An isoleucine ends the chain of this target, a host attachment protein from Coxiellaceae (the sequence may be just one domain). It offers a greasy side chain at one edge of the site, which also takes in a short helix, neighbouring loops and some strand residues.

Target sequence: MNGHIWILVADSNKARIYAAYKAKLFLPEANENTVALVSEFNHPASRKHDRELVSDSSGRYRSTGVGSDTFDTPTDPKRHEEDIFAAQLCKVLHEGFYAKKFEELILIAPPVFLGMLNKHAARMNGLANAINVTVEKDYIDLNERELVKQLQTHI

Starting minibinder, 90 residues: GEPLRERIVDAEIDISMARKMDNFIRVAKRELADAGPGRYSAEREEDPAGGVVRYRVVIEAAEELLDLHYRSTVFFVEQLHELDARLRAQ

Predicted structure:
């Protein structure tokens, strides 16, 4: 019995996609088996310090930054890597959407990363319209029982 | 095979909650259709003067699937009524 909602639980370093049967999710007897893990992601750059991501001193943060260069605010290398991860996740979600794997999408992520996810989803035909609920929390460390309990609070 | 049986849920939903009910019905139709023989269907009638939308949900399925969707629909309607009451109490 396959569920027709997907739940993305993500932060800037890790993500999991769960599927759930929505009819079961709102029952009092819902438990850890009400959600099923579909996929799991780790972002390799999440283990690098911002400085080490651009530690090549000869090319660090633009080679022309020493003079009267009129640089705009440069993109933070850590934020850039997080944006790449958000784009990757939205591509996976869009593939599942196009393949009819879900009717409804729930996004759960900390505020900044959720903003990146929403930005990328808006560029993907139909995906943003499938987003029913967004939750500005970092639930990556919740087990399935705890996740189900939190999901039940977001009607 | 297992015989199909039918249950009906009649609900009157405040118009401010109708989008939530419509979304629930949309997903339930797909979930039931993919789970086995049967049908999840709904008749919908707006009453703007009364500020409500009336739903008649008809669920046809084999016993286990029927019980699941019937109970889920009843609980969801109850949750919408509770949310509506909470918001009006503010």

The binder faces the site with two helices. All structures and binding effects here are computed predictions, not measurements. Each candidate is built from and compared with the reference, meaning the best design so far.

## Candidate 1: positions 26, 31 and 76

With Arg26 to Tyr, Glu31 to Ile and Phe76 to Asn, the binder's predicted association with the target deteriorates sharply. No reliable pose emerges, so only the old contacts can guide us. On helix 1, Arg26 forms a salt bridge with target Glu103, and Glu31 hydrogen bonds to the target backbone at His4, Lys22 and Ala23. On helix 2, Phe76 rests against target Ile155. The swaps remove two charges and a hydrophobic ring, and any of these losses could matter.

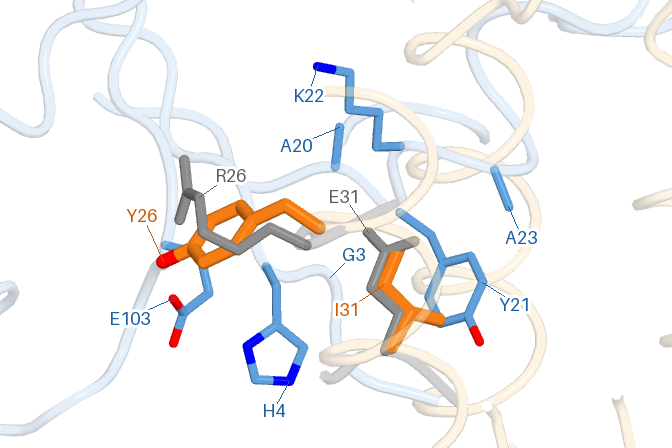
Glu31 to Ile and Arg26 to Tyr, laid onto the reference pose near target His4, Lys22 and Glu103, with old side chains gray, new ones orange and target residues blue. Dashes in these pictures mark polar contacts in a single prediction; the text follows the consensus of the predictions, so the two can differ.

## Candidate 2: positions 68 and 79

If the binder undergoes Leu68 to Arg and Gln79 to Asn, both on helix 2, its complex is expected to form far less readily. In the reference, Leu68 lies against target Tyr21, Ala23 and Lys24, while Gln79 touches target Ile155. The variant has no trustworthy pose. Arginine may be repelled by Lys24, though the shorter side chain at 79 could also contribute.

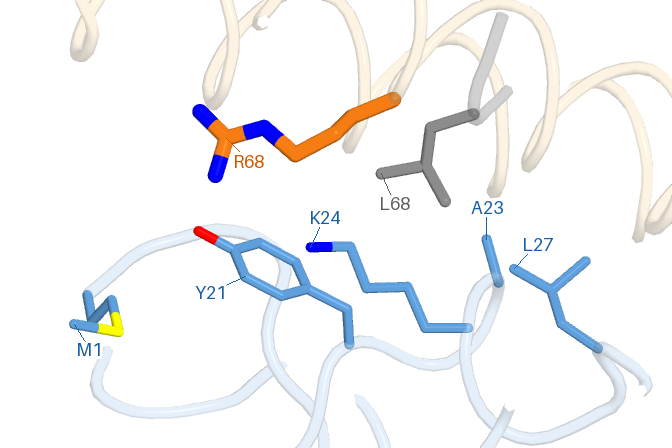
Leu68 to Arg beside target Tyr21, Ala23, Lys24 and Leu27.

## Candidate 3: position 35

Introduced into helix 1, Ala35 to Asp is a neutral change for predicted binding. Alanine only grazes target Tyr21, whereas aspartate leans on it and hydrogen bonds to both Tyr21 and Asn2. Binder Phe24 also picks up target Lys22, but binder Asp34 stops packing against target His4. The new bonds perhaps only repay the cost of taking water from a carboxylate. The reference stays.

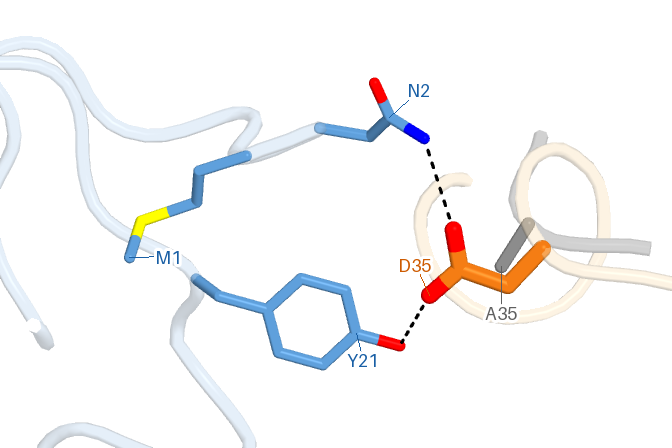
Ala35 to Asp with target Met1, Asn2 and Tyr21.

## Candidate 4: positions 23, 31 and 71

With Asn23 to Ser, Glu31 to Asp and Arg71 to Leu, modelled association drops steeply. The prediction does not settle on a pose. In the reference, Asn23 on helix 1 hydrogen bonds to target Glu104, and Arg71 on helix 2 lies over target Leu27 while pairing with Glu29. Leucine cannot form that salt bridge, and serine has less reach than asparagine. Aspartate keeps the charge at 31 but may fall short of the target backbone.

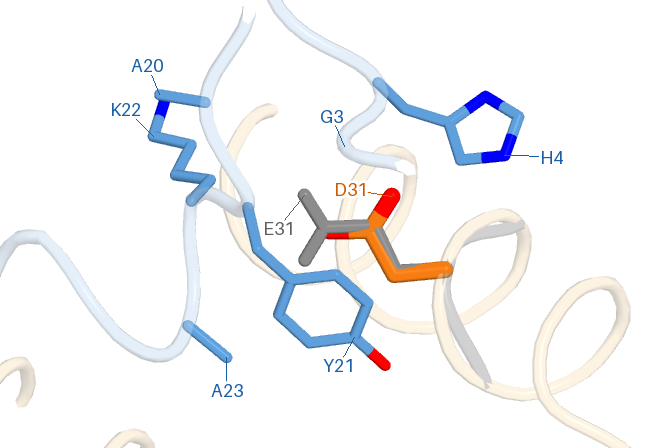
Glu31 to Asp laid onto the reference pose, near target His4, Tyr21, Lys22 and Ala23.

## Candidate 5: positions 30, 31 and 72

If the binder undergoes Arg30 to Asn, Glu31 to Val and Ser72 to Met, the complex should form much less readily, by prediction. There is no dependable pose to inspect. Arg30 on helix 1 normally lies against target His4 and forms a salt bridge with Glu103, and Ser72 on helix 2 hydrogen bonds to the backbone of target Ala23. Valine has no side-chain group to replace Glu31's bonds, and methionine may be too large for the serine's spot. These effects cannot be separated.

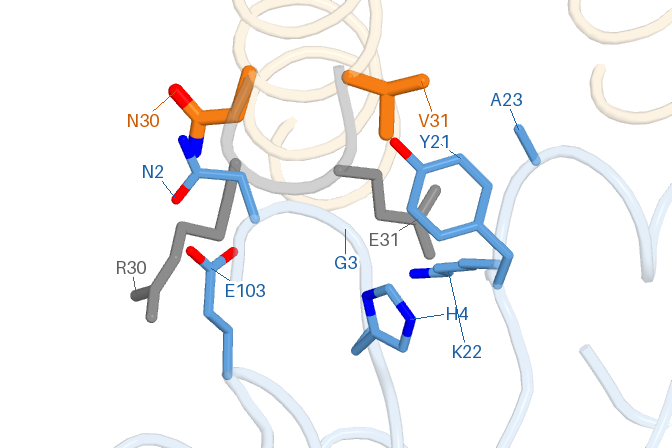
Glu31 to Val and Arg30 to Asn near target His4, Tyr21, Lys22, Ala23 and Glu103.

## Candidate 6: position 68

On its own, Leu68 to Asn is a setback for predicted binding. Where leucine covers target Tyr21, Ala23 and Lys24, asparagine just brushes Ala23, Lys24 and Leu27. Binder His69 loses its contacts with Tyr21, and the backbone of binder Glu31 loses its bond to the same residue. Binder Lys20 and Leu83 gain contact with target Ile155, and Phe24 with target Lys22, without making up the difference. Asparagine apparently gives up leucine's packing and offers nothing in exchange.

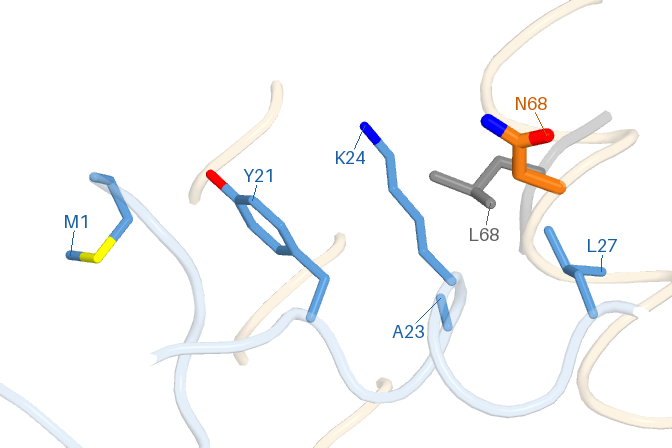
Leu68 to Asn beside target Tyr21, Ala23, Lys24 and Leu27.

## Candidate 7: position 68

With Leu68 to Tyr, predicted association deteriorates severely. The pose becomes uncertain, and this time a single swap is responsible. A plausible reading is that the long, rigid ring does not fit where leucine meets target Tyr21, Ala23 and Lys24.

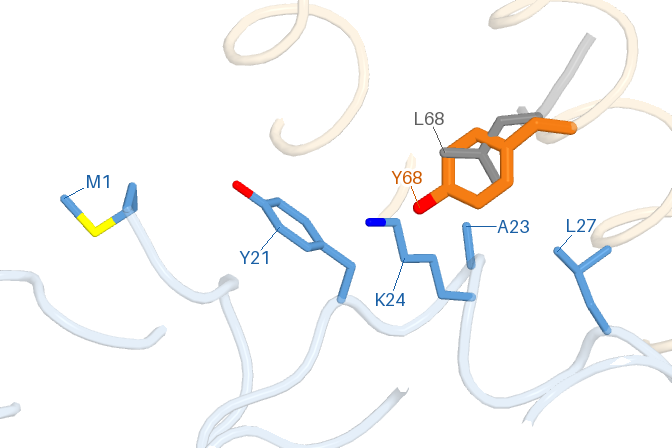
Leu68 to Tyr with target Tyr21, Ala23, Lys24 and Leu27.

## Candidate 8: positions 27 and 33

If helix 1 undergoes Val27 to Ser and Ala33 to Arg, the complex is predicted to form more readily. Valine simply sits against target Lys22. Serine keeps that contact and adds hydrogen bonds to Lys22 and Glu104, so a hydroxyl seems to suit these charged neighbours. Arg33 forms a salt bridge with target Glu103, where alanine had no steady partner.

Binder Arg26 lets go of Glu103, and binder Arg30 releases the backbone of target Lys100. Meanwhile binder Asn23 gains contact with target Asn132, and Leu68 with target Leu27. Either swap could account for the gain, and both enter the reference.

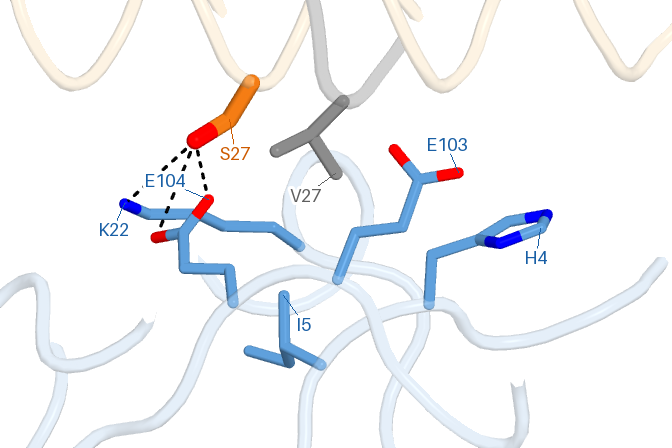
Val27 to Ser among target His4, Lys22, Glu103 and Glu104.

## Candidate 9: position 19

Introduced into helix 1, Arg19 to Glu is an improvement for predicted binding. Neither side chain touches the target consistently, and the only shift is that binder Asn23 now hydrogen bonds to target Asn132 instead of packing against it. The contacts do not really explain the gain, which might come from the altered charge. Glu19 is carried forward.

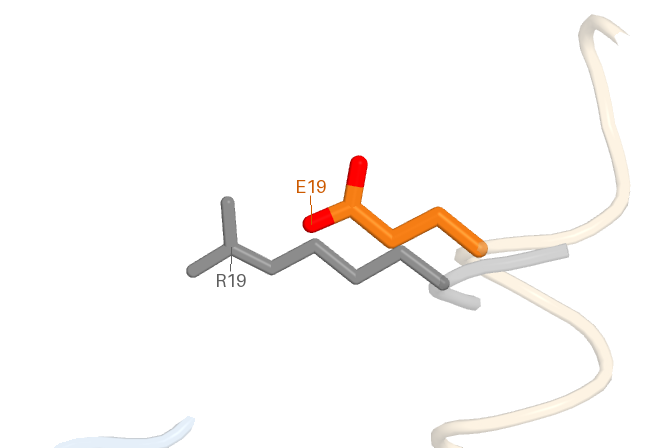
Arg19 to Glu, with no target residue close enough to draw.

## Candidate 10: positions 31 and 65

With Glu31 to Thr and Leu65 to Phe, association seems far weaker in the model. Threonine touches target Gly3 and Tyr21 but makes none of glutamate's hydrogen bonds to the backbone of Lys22 and Ala23. Position 65, on helix 2, only skims Tyr21 with either side chain. Binder Asn23 loses its bond to target Asn132, and binder Arg30 slides from target Glu103 to Glu104. Losing Glu31 is the likelier cause, although it is not isolated.

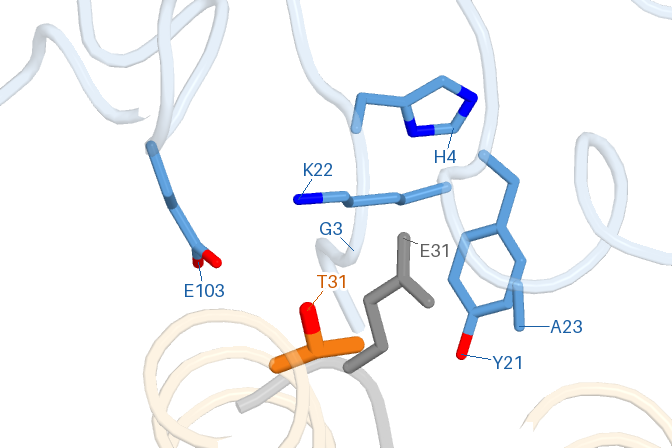
Glu31 to Thr near target Gly3, His4, Tyr21, Lys22 and Ala23.

## Candidate 11: positions 28, 57 and 68

If the binder undergoes Ala28 to Ile, Val57 to Ile and Leu68 to Glu, its complex is expected to form more readily. On helix 1, Ile28 reaches target Lys22 and Ala23, where alanine made no lasting contact. Position 57, in strand 3, stays out of the interface. Glu68 gives up leucine's broad packing but lies along target Lys24 and forms a salt bridge with it, a compensation that asparagine could not offer.

Binder Lys20 also engages target Ile155, and Phe24 meets target Lys22. In exchange, binder Ser27 loses its bond to Lys22, Arg30 a salt bridge with target Glu104, and Glu31 its backbone bond to target Tyr21. All three swaps join the reference, with the credit undivided.

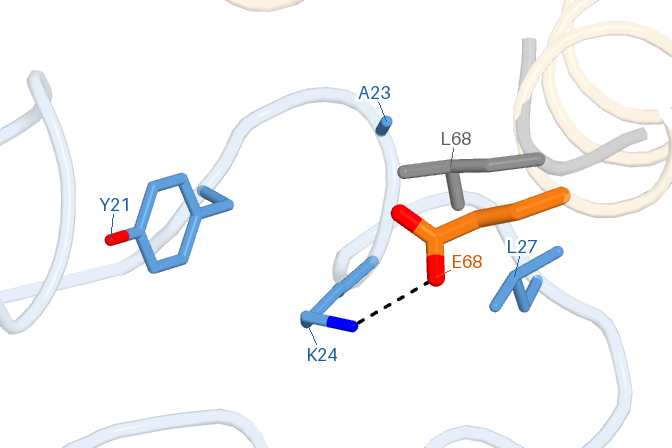
Leu68 to Glu beside target Tyr21, Ala23, Lys24 and Leu27.

## Candidate 12: position 80

Introduced into helix 2, Leu80 to Ser is a setback for computed binding. Leucine nestles against target Ile155, while serine has no steady partner. Binder Lys20 loses its hold on Ile155 too, and His69 leaves target Ala23. Binder Ser27 regains its bond to target Lys22 and Asp34 its packing on target His4, but that is not enough. The terminal isoleucine seems to need hydrophobic cover.

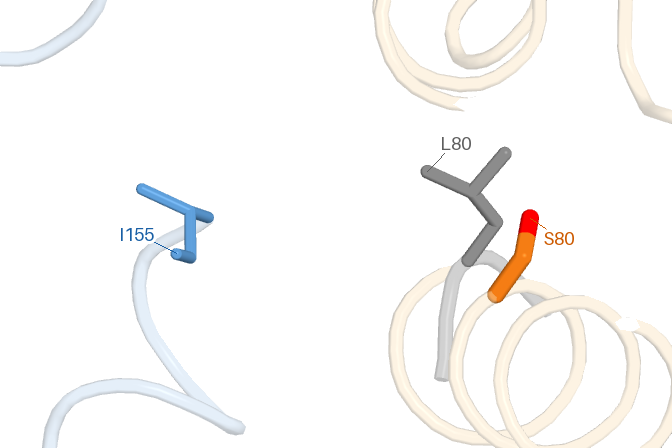
Leu80 to Ser next to target Ile155.

## Candidate 13: positions 28, 30 and 75

With Ile28 to Met, Arg30 to Gln and Phe75 to Leu, predicted association falls a long way. Met28 and Gln30 keep the packing partners of the residues they replace, though Gln30 lacks the charge. The visible change is on helix 2, where Phe75 spans target Phe26, Pro28 and Gln152, and leucine reaches only Leu27. Binder Phe24 and Ser72 also lose touch with target Phe26. This suggests that the broad ring helps hold the target loop, but the other swaps may share the blame.

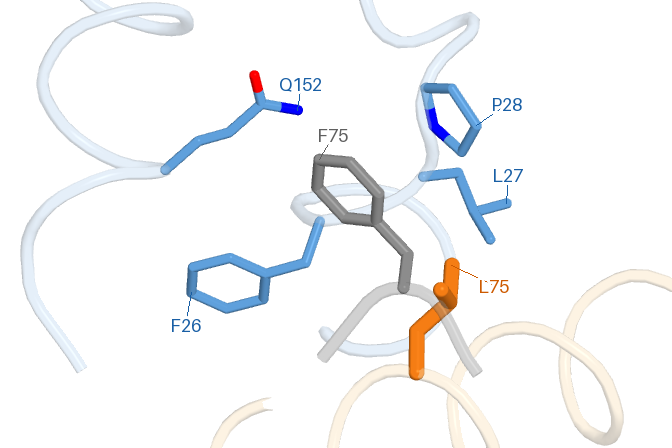
Phe75 to Leu with target Phe26, Leu27, Pro28 and Gln152.

## Candidate 14: positions 68 and 72

If the binder undergoes Glu68 to Pro and Ser72 to Asp, the complex is predicted to form far less readily. No convincing pose remains. Proline removes the salt bridge with target Lys24 and may distort helix 2. Ser72 bonds to the target backbone at Ala23 and Phe26, and aspartate would push a charge into that close fit.

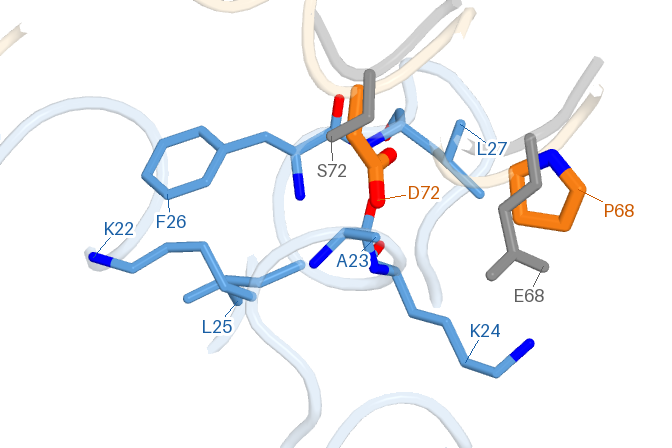
Ser72 to Asp and Glu68 to Pro laid onto the reference pose, near target Ala23, Lys24 and Phe26.

## Candidate 15: positions 30, 72 and 79

Together, Arg30 to Glu, Ser72 to Gly and Gln79 to Met are a major setback for predicted binding. The model cannot place this binder with confidence. Glu30 would put a negative charge beside target Glu103, and glycine lacks the serine hydroxyl. Methionine is unlikely to replace Gln79's hydrogen bond to the backbone of target Gln152. Any of these could contribute.

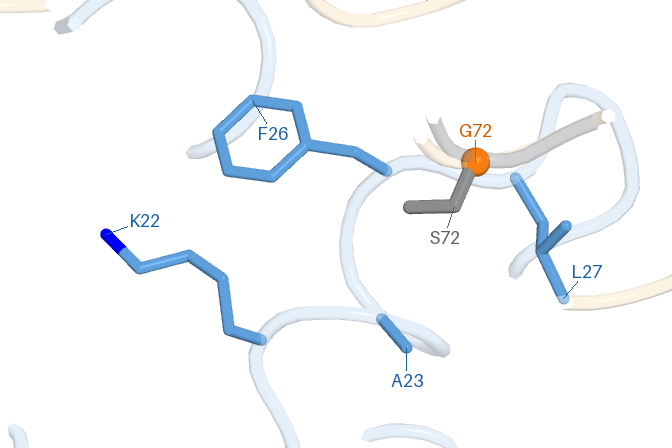
Ser72 to Gly laid onto the reference pose, near target Lys22, Ala23, Phe26 and Leu27.

## Candidate 16: positions 72 and 83

With Ser72 to Gly and Leu83 to Arg, both on helix 2, modelled association deteriorates greatly. Glycine hardly meets target Ala23, Phe26 and Leu27, and serine's hydrogen bonds are gone. Arg83 trades leucine's packing against target Ile155 for bonds to the backbone of Thr153 and Ile155. Binder Lys20 also releases Ile155, and Glu68 loses its salt bridge with target Lys24. The new bonds apparently cannot offset these losses.

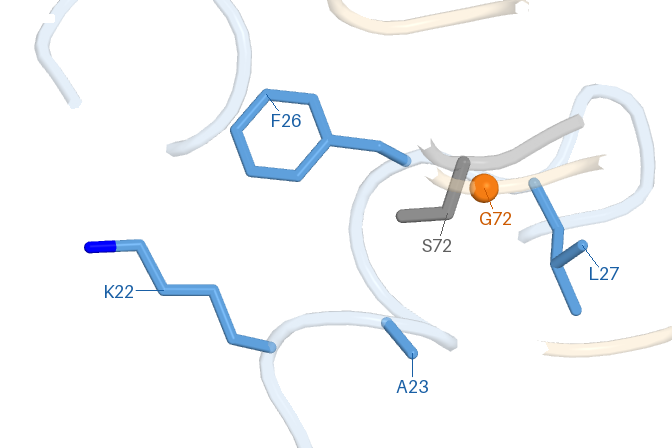
Ser72 to Gly beside target Lys22, Ala23, Phe26 and Leu27.

## Candidate 17: positions 28 and 80

If the binder undergoes Ile28 to Leu and Leu80 to Phe, the complex is expected to form much less readily. No reliable pose is found, although both swaps look conservative. Leucine branches differently from isoleucine and may sit poorly against target Lys22 and Ala23, or phenylalanine may crowd target Ile155. Shape appears to matter as well as hydrophobicity.

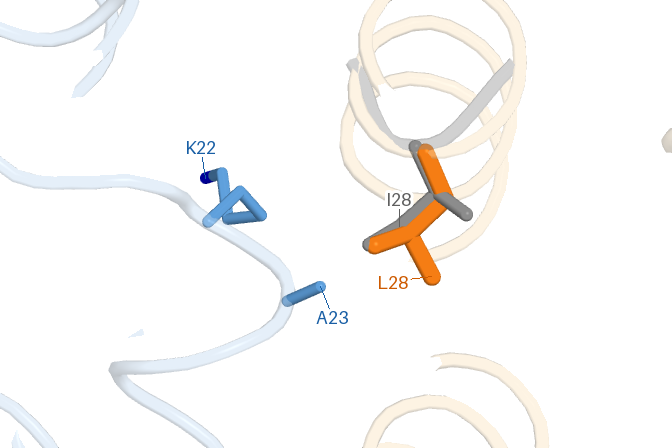
Ile28 to Leu laid onto the reference pose, beside target Lys22 and Ala23.

## What this target wants

The best design is candidate 11, predicted to bind far better than the start, with a confidently modelled interface. It carries Arg19 to Glu, Val27 to Ser, Ala28 to Ile, Ala33 to Arg, Val57 to Ile and Leu68 to Glu.

Final sequence: GEPLRERIVDAEIDISMAEKMDNFIRSIKRELRDAGPGRYSAEREEDPAGGVVRYRIVIEAAEELLDEHYRSTVFFVEQLHELDARLRAQ

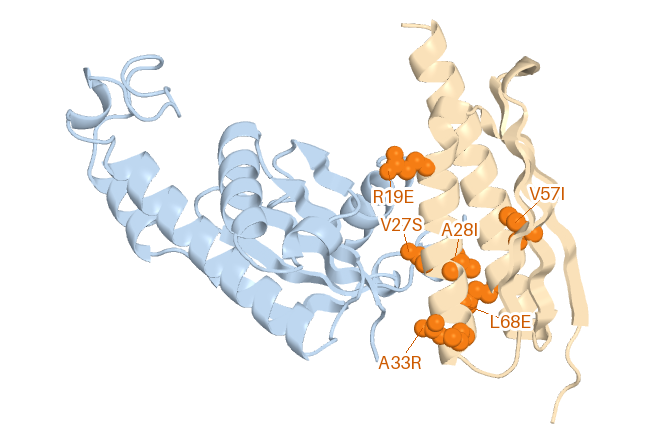
The final complex, with the target pale blue, the binder pale orange and side chains that differ from the start as orange spheres.

Around target Lys22 and Ala23, the predictions favor binder Glu31 and Ser72 bonding to the backbone, with Ile28 packed alongside. Every candidate that replaces Glu31 or Ser72 fares far worse, though always with other swaps present. At binder position 68 they favor glutamate facing target Lys24, with leucine workable and both asparagine and tyrosine worse.

On the target's acidic side, they favor Ser27 bonding to Glu104, Arg30 lying against His4 and Glu103, and Arg71 pairing with Glu29. Glu19 helps for reasons that remain unclear, while Arg33 has no steady contact in the final model.

The hydrophobic contacts come from binder Phe24, Phe75 and Phe76 around target Phe26, and from Phe76, Leu80 and Leu83 around target Ile155, whose backbone bonds to binder Lys20. The predictions argue against stripping that cover, adding bulk where the fit is close, or placing like charges beside target Lys24 and Glu103.